# Designing a minibinder for a Fluviicola T9SS sorting domain protein

The target is the T9SS type A sorting domain-containing protein from Fluviicola sp.

Target sequence: LTIVTTPVAGITSLDAITLQATGTGTYQWINCSGQVIAGETNASFTATSNGSYAVIVTNGSCSDTSNCVVIDQVGLDENKTSFEVTLTPNPTQDYVTVTFTGTNEASIVIYDAKGKIVMTVDHAQTGEVLSVEAFERGVYLVNILTTSGNHTQRLVKQ

Starting minibinder: SPYEFDLFEFFKNRLEEAKDEEGSPIEKLMNFFSKHFGVSERTEKLFELLKKKDISDEQFAEVMKELIKDLFPDLEPTEEQIKRIRELLKSQ

Folding the sequences together gives this model.
């Protein structure tokens, strides 16, 4: 016995240009001018142009269309954020230099592959050189916390 | 391979360290990442979606995939990894 209930389609905004569908079923994103957006069938949708968007949620032979959500900030993320973080070298054997832009200092925390903290550096300046010679070979998660936000980078120790 | 994150162990260890804290497993993970990583509004919303009691397996997988991509750079989680994480969360 297959019982198909009418899905209840909804949208949650994840950020200024990204929407998340809610509701049980399969998804098809549309603009509210009536056009299907080809290929946009994932639960999340990132707009490439301003407009009104909705999602059709289908469960068997039943479907529901969400309310429209306006996205009007595509291309208005005018700050091409030059806030970048680079780890050099990566992979590394003994030392890694952490460079970042857009801030004077950062806190750095490094986690191993299982989430154990293996290093903490407070008040690091860009260009800080970290000794990782004592680290086991493997992958690490380097978290850089600044007043402008956080950045996370993968570090490979050979 | 020593060059791959062990997502299951990562989350398991976070939950073990938070065993005496109040809240659901998702709330405990949200608290950890908020305190130690600083999370964007987008990431907070993904955590809120995962807290929903009636979230389907399919919706959980899509939201968890996006959450992991936000938290772990250059990592594309496999369906099996996500399934193990869901089972871990349910076992708590």
């Amino acid at each position: 016995l297959t019982i198909v209930t009418t899905p209840v389609a909804g949208i949650t905004s994840l950020d200024a240009i990204t929407l998340q569908a809610t509701g049980t079923g399969t998804y098809q994103w549309i603009n509210c001018s009536g056009q299907v957006i080809a290929g946009e069938t994932n639960a999340s949708f990132t707009a490439t142009s301003n407009g009104s968007y909705a999602v059709i949620v289908t469960n068997g032979s039943c479907s529901d269309t969400s309310n429209c959500v306006v996205i009007d900030q595509v291309g208005l993320d005018e700050n091409k954020t030059s806030f970048e973080v680079t780890l050099t070298p990566n992979p590394t054997q003994d030392y890694v230099t952490v460079t970042f832009t857009g801030t004077n200092e950062a806190s750095i925390v490094i986690y191993d592959a299982k989430g154990k903290i293996v290093m903490t550096v407070d008040h690091a300046q860009t260009g800080e050189v970290l000794s990782v010679e004592a680290f086991e070979r493997g992958v690490y998660l380097v978290n850089i916390l600044t007043t402008s936000g956080n950045h996370t980078q993968r570090l490979v120790k050979q | 391979s020593p060059y791959e994150f062990d997502l299951f162990e990562f989350f398991k260890n976070r939950l073990e360290e938070a065993k005496d804290e109040e809240g659901s497993p998702i709330e405990k993970l949200m608290n950890f990442f908020s305190k130690h990583f600083g999370v964007s509004e987008r990431t907070e919303k993904l955590f809120e979606l995962l807290k929903k009691k009636d979230i389907s397996d399919e919706q959980f997988a899509e939201v968890m995939k996006e959450l992991i991509k936000d938290l772990f750079p250059d990592l594309e989680p496999t369906e099996e990894q996500i399934k193990r994480i869901r089972e871990l969360l349910k076992s708590q």

All structures and binding effects here are predicted by computer, and none is measured in a lab.

## The loop beside the target's L141, and the binder's helix 3

The starting design is our first parent, and its loop residue F72 rests against the target's L141. What verdict would you give F to G at position 72?

Prediction: Neutral; computed binding is flat, so the parent stays. Glycine only grazes the target's T152. The binder's F10 also leaves L141, but its L75 moves against that residue, which may compensate.

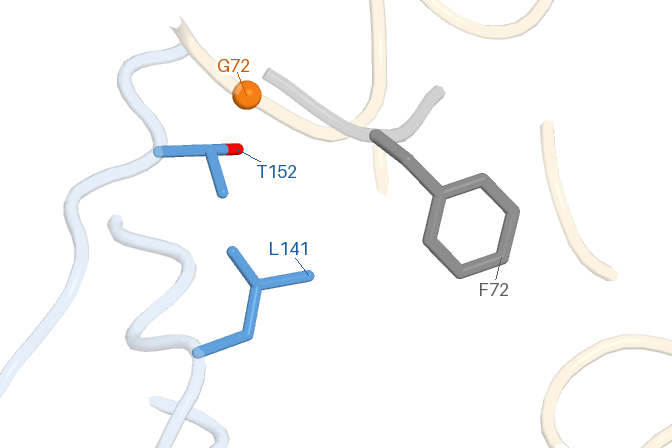
F to G at position 72 near the target's L141 and T152, with the old side chain gray, the new one orange and target residues blue. Only one of the repeated predictions is pictured each time, with dashes for its possible hydrogen bonds; the text goes by what most predictions agree on, which may be fewer bonds.

The binder's K51, in helix 3, has no lasting contact with the target. Would you anticipate weaker binding from K to E at position 51?

Prediction: No, better binding is anticipated, and this mutant becomes the parent. E51 makes no lasting contact either. Elsewhere, the binder's F37 meets the target's T152 and its D74 meets R154, while its F5 and F10 lose some packing. The charge reversal may act indirectly; the contacts give no clear explanation.

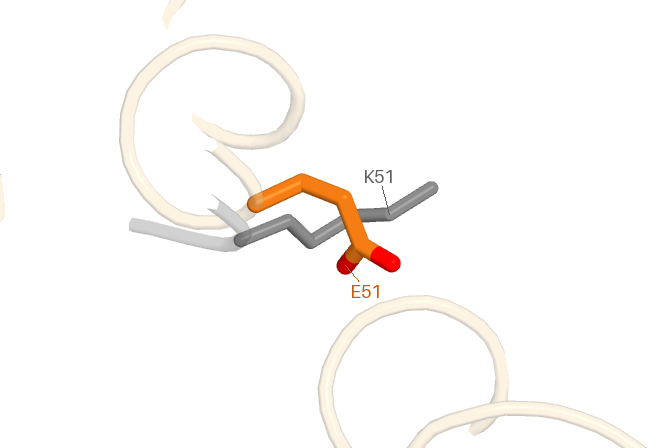
K to E at position 51, with no target residue near enough to draw.

The binder's loop residue L75 lies against the target's R154. Would you expect L to E at position 75 to destabilise the complex?

Prediction: Yes, the complex is likely destabilised, and we keep leucine. Glutamate forms a salt bridge with R154, but the binder settles differently and its D74 loses contact with that arginine. An exposed charge pair may be a poor trade for nonpolar packing.

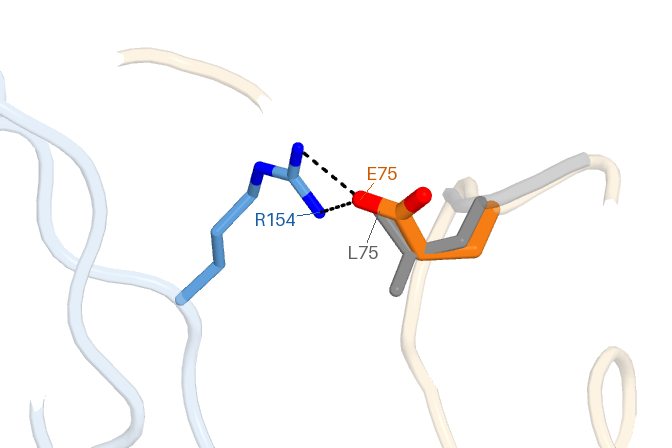
L to E at position 75 beside the target's R154, with the old binder overlaid on the new pose.

The binder's F72 still leans on the target's L141. Compared with the parent, does F to L at position 72 improve binding?

Prediction: Yes, modelled binding improves, and this is the new parent. Leucine only brushes the target's L141 and T152, so added contact does not explain the gain. Perhaps a medium-sized hydrophobic side chain suits the loop better than either a bulky ring or flexible glycine.

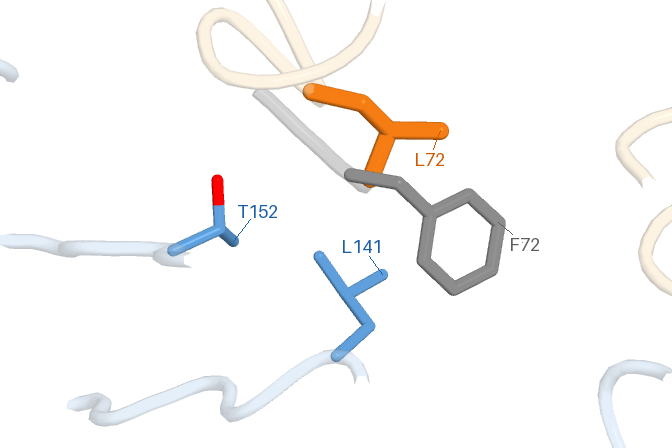
L replacing F at position 72, near the target's L141 and T152.

## The binder's helices 4 and 2

In the parent, E62 of helix 4 has no consistent contact with the target. How would you rate E to D at position 62?

Prediction: Neutral; expected binding is level, and the mutation is not kept. Aspartate just skims the target's A43. Keeping the charge at such a peripheral site probably changes little.

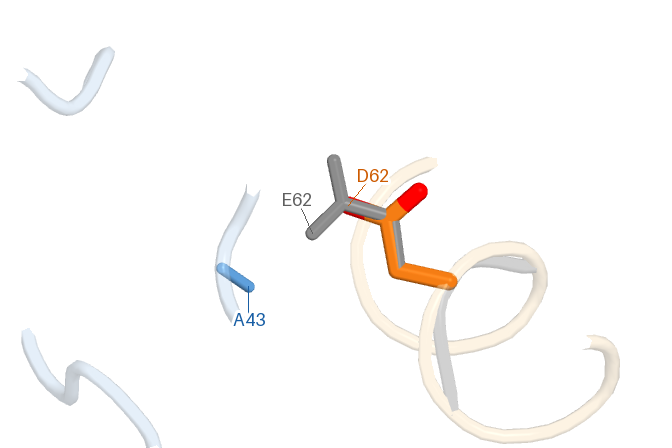
E to D at position 62 near the target's A43, with the old binder overlaid on the new pose.

The binder's F32, in helix 2, makes only glancing contact with the target's Y111. Should F to Y at position 32 bind less well than the parent?

Prediction: No, stronger binding is expected, and the mutant takes over as parent. Y32 hydrogen-bonds to Y111, and the binder's N13 gains a hydrogen bond to the backbone of the target's G115. The added hydroxyl probably gives a loosely placed ring a specific partner.

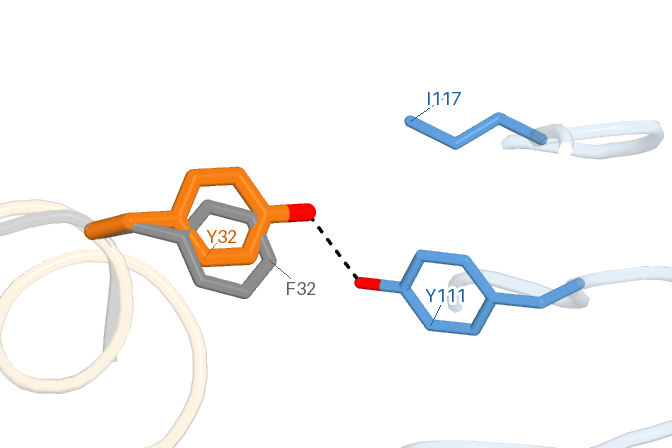
F to Y at position 32 with the target's Y111 and I117, the old binder overlaid on the new pose.

## The target's L14 and Y111 patches

The binder's R42, in helix 3, lies along the target's L14. Would R to I at position 42 destabilise the complex?

Prediction: Yes, it is likely much less stable, so the parent stands. Isoleucine holds no contact with the target, and the binder repositions. Its L72 reaches the target's L141, but its F5 leaves Y111 and D112, and its N13 loses the bond to G115. Isoleucine branches at the beta carbon, close to the backbone, which may sit badly in this helix.

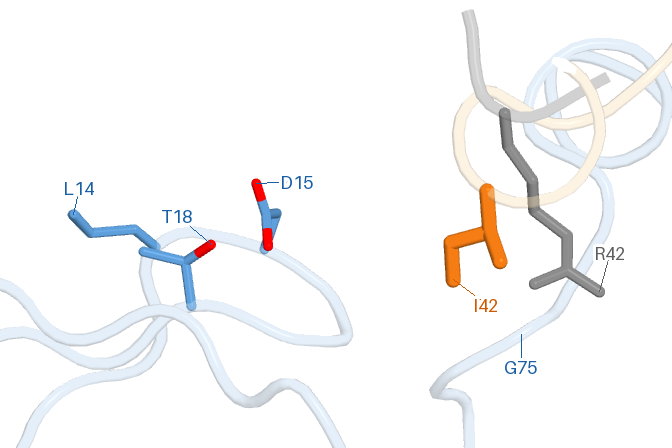
R to I at position 42 with the target's L14, D15 and T18.

The binder's F37, in helix 2, sits against the target's Y111 and N143. Does F to M at position 37 improve on the parent?

Prediction: No, computed binding declines, and phenylalanine stays. Methionine keeps both contacts and adds a backbone hydrogen bond with the target's N150. A flexible chain probably fills this spot less well than a flat, rigid ring.

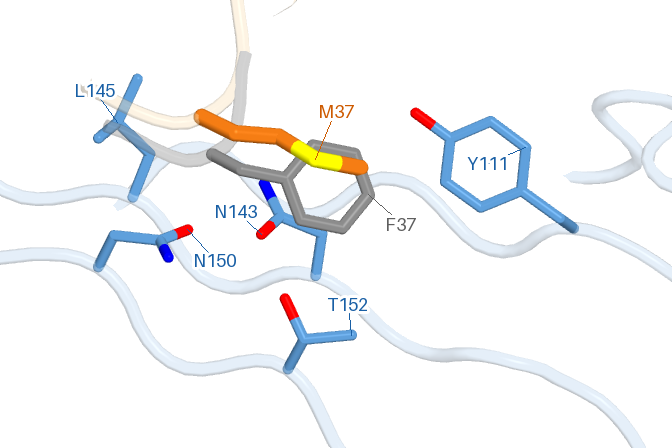
F to M at position 37 among the target's Y111, N143, L145, N150 and T152.

Back in helix 3, the binder's R42 touches the target's L14. What is your verdict on R to K at position 42?

Prediction: Neutral; predicted binding holds steady, and we keep the parent. Lysine preserves the charge but lets go of L14, suggesting that losing this contact does not by itself explain the isoleucine result.

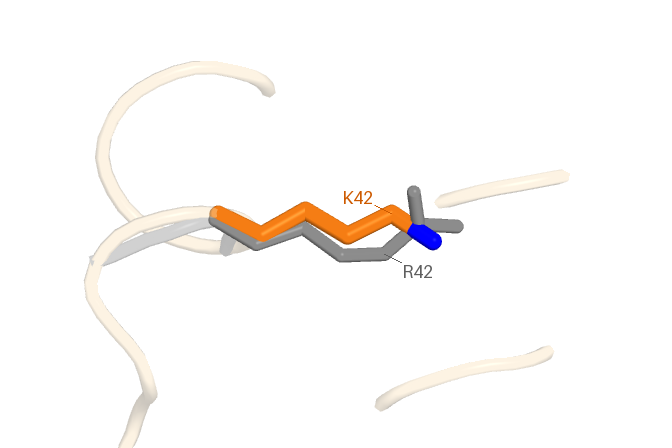
R to K at position 42, the old binder overlaid on the new pose, with no target residue near enough to draw.

One helical turn along, the binder's L46 also meets the target's L14. Would you anticipate weaker binding from L to Y at position 46?

Prediction: No, comparable binding is anticipated, and the parent is unchanged. Tyrosine finds no lasting partner on the target, another sign that the L14 patch contributes little.

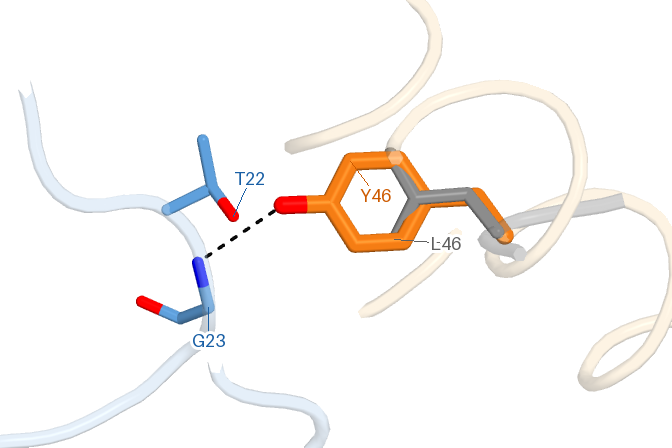
L to Y at position 46 near the target's T22 and G23, with the old binder overlaid on the new pose.

## The target's R154 and K114

The binder's loop residue D74 contacts the target's Q153 and R154 and hydrogen-bonds to the R154 backbone. Would D to E at position 74 destabilise the complex?

Prediction: No, stability likely stays the same, and aspartate remains. Glutamate makes the same contacts, so the loop seems able to absorb the extra carbon.

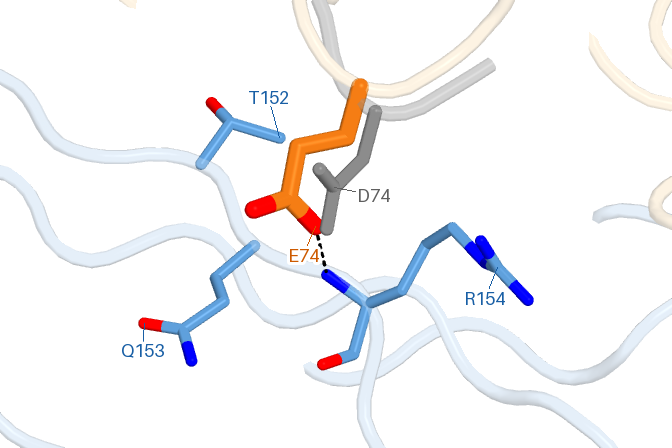
D to E at position 74 with the target's T152, Q153 and R154.

The binder's E9, in helix 1, rests against the target's K114. Does E to N at position 9 bind better than the parent?

Prediction: No, modelled binding is on a par, so it is not carried forward. Asparagine hydrogen-bonds to the K114 backbone. Farther away, the binder's R42 forms a salt bridge with the target's D15, while its K45 and Q59 hydrogen-bond to the target's S13 backbone and Y27, respectively. These bonds bring no net gain, but a negative charge at position 9 appears dispensable.

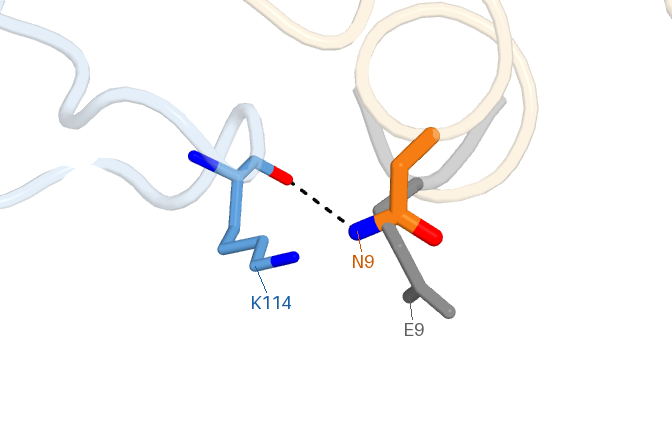
E to N at position 9 beside the target's K114.

The parent therefore still has E9 against the target's K114. How would you judge E to V at position 9?

Prediction: Strongly unfavourable; computed binding drops sharply, and the mutation is discarded. Valine still touches K114, but the binder's N13, one turn away, loses its hydrogen bond to the target's G115 backbone. Since uncharged asparagine is tolerated, the likelier problem is valine's nonpolar, beta-branched side chain beside this polar loop.

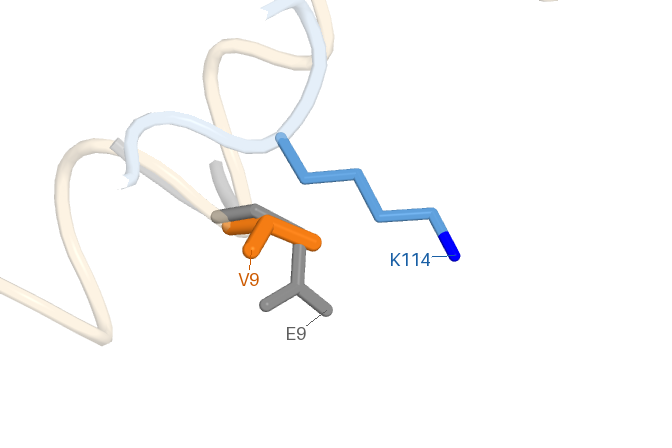
V replacing E at position 9, next to the target's K114.

## Around the target's N143 and L14

The binder's F37 nestles against the target's Y111 and N143. Would you expect F to Y at position 37 to bind less well than the parent?

Prediction: Yes, far weaker binding is expected, and the parent stays. Tyrosine leaves both partners for the target's L145. The binder's F5 gains contact with G115, but its D74 and L75 lose their hold on the target's R154 and L141, respectively. Unlike position 32, this site may have no room or partner for a hydroxyl, forcing the ring aside.

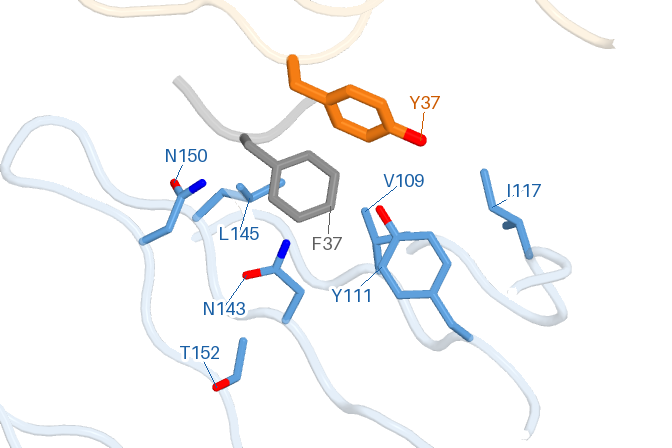
F to Y at position 37, with target residues including Y111, N143 and L145.

The binder's R42 again starts out against the target's L14. Would R to L at position 42 destabilise the complex?

Prediction: No, stability is likely unchanged, and we keep arginine. Leucine makes no lasting target contact and carries no charge, so neither seems essential. Of the residues tried here, only isoleucine is beta-branched, which points to shape as its problem.

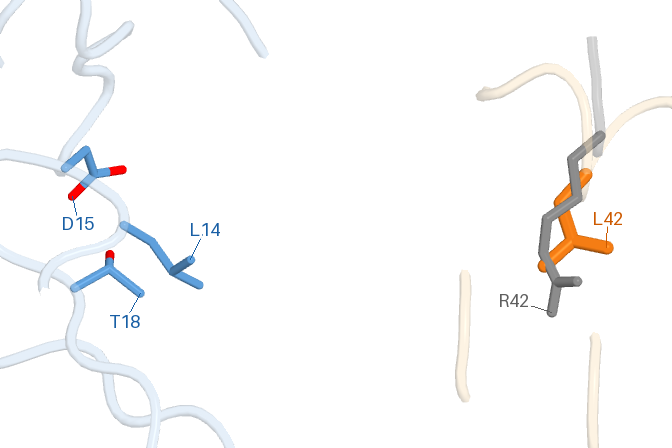
R to L at position 42 with the target's L14, D15 and T18.

## What this target wants

The best design carries K to E at position 51, F to L at position 72 and F to Y at position 32. It is predicted to bind far better than the start, with a confidently modelled interface.

Final minibinder: SPYEFDLFEFFKNRLEEAKDEEGSPIEKLMNYFSKHFGVSERTEKLFELLEKKDISDEQFAEVMKELIKDLLPDLEPTEEQIKRIRELLKSQ

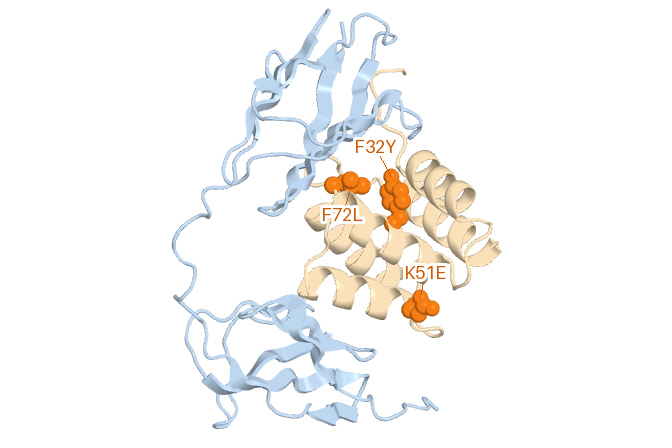
The final complex, with the target pale blue, the binder pale orange and side chains that differ from the start as orange spheres.

The predictions favour a binder that gathers aromatic rings around the target's Y111. Binder residues F5, F10 and F37 press against it, and Y32 offers it a hydrogen bond. Position 37 prefers phenylalanine to both methionine and tyrosine.

Polar contacts surround this core. The binder's D6, N13 and R14 hydrogen-bond to the target's backbone from A113 to G115, while its P2 and H36 make backbone hydrogen bonds with V139 and N143. Most of these positions are untested, but nearby position 9 does best with a polar side chain, charged or not.

Along the target's L141 and R154, the models favour leucine at binder positions 72 and 75, and accept either acidic residue at 74. Away from the interface, they prefer glutamate to lysine at 51, for unclear reasons. Binder positions 46 and 62 tolerate the changes tried, and 42 accepts arginine, lysine or leucine.

The predictions argue against beta-branched residues at helical positions 9 and 42, a hydroxyl on the ring at 37, and trading the packing of L75 for a salt bridge.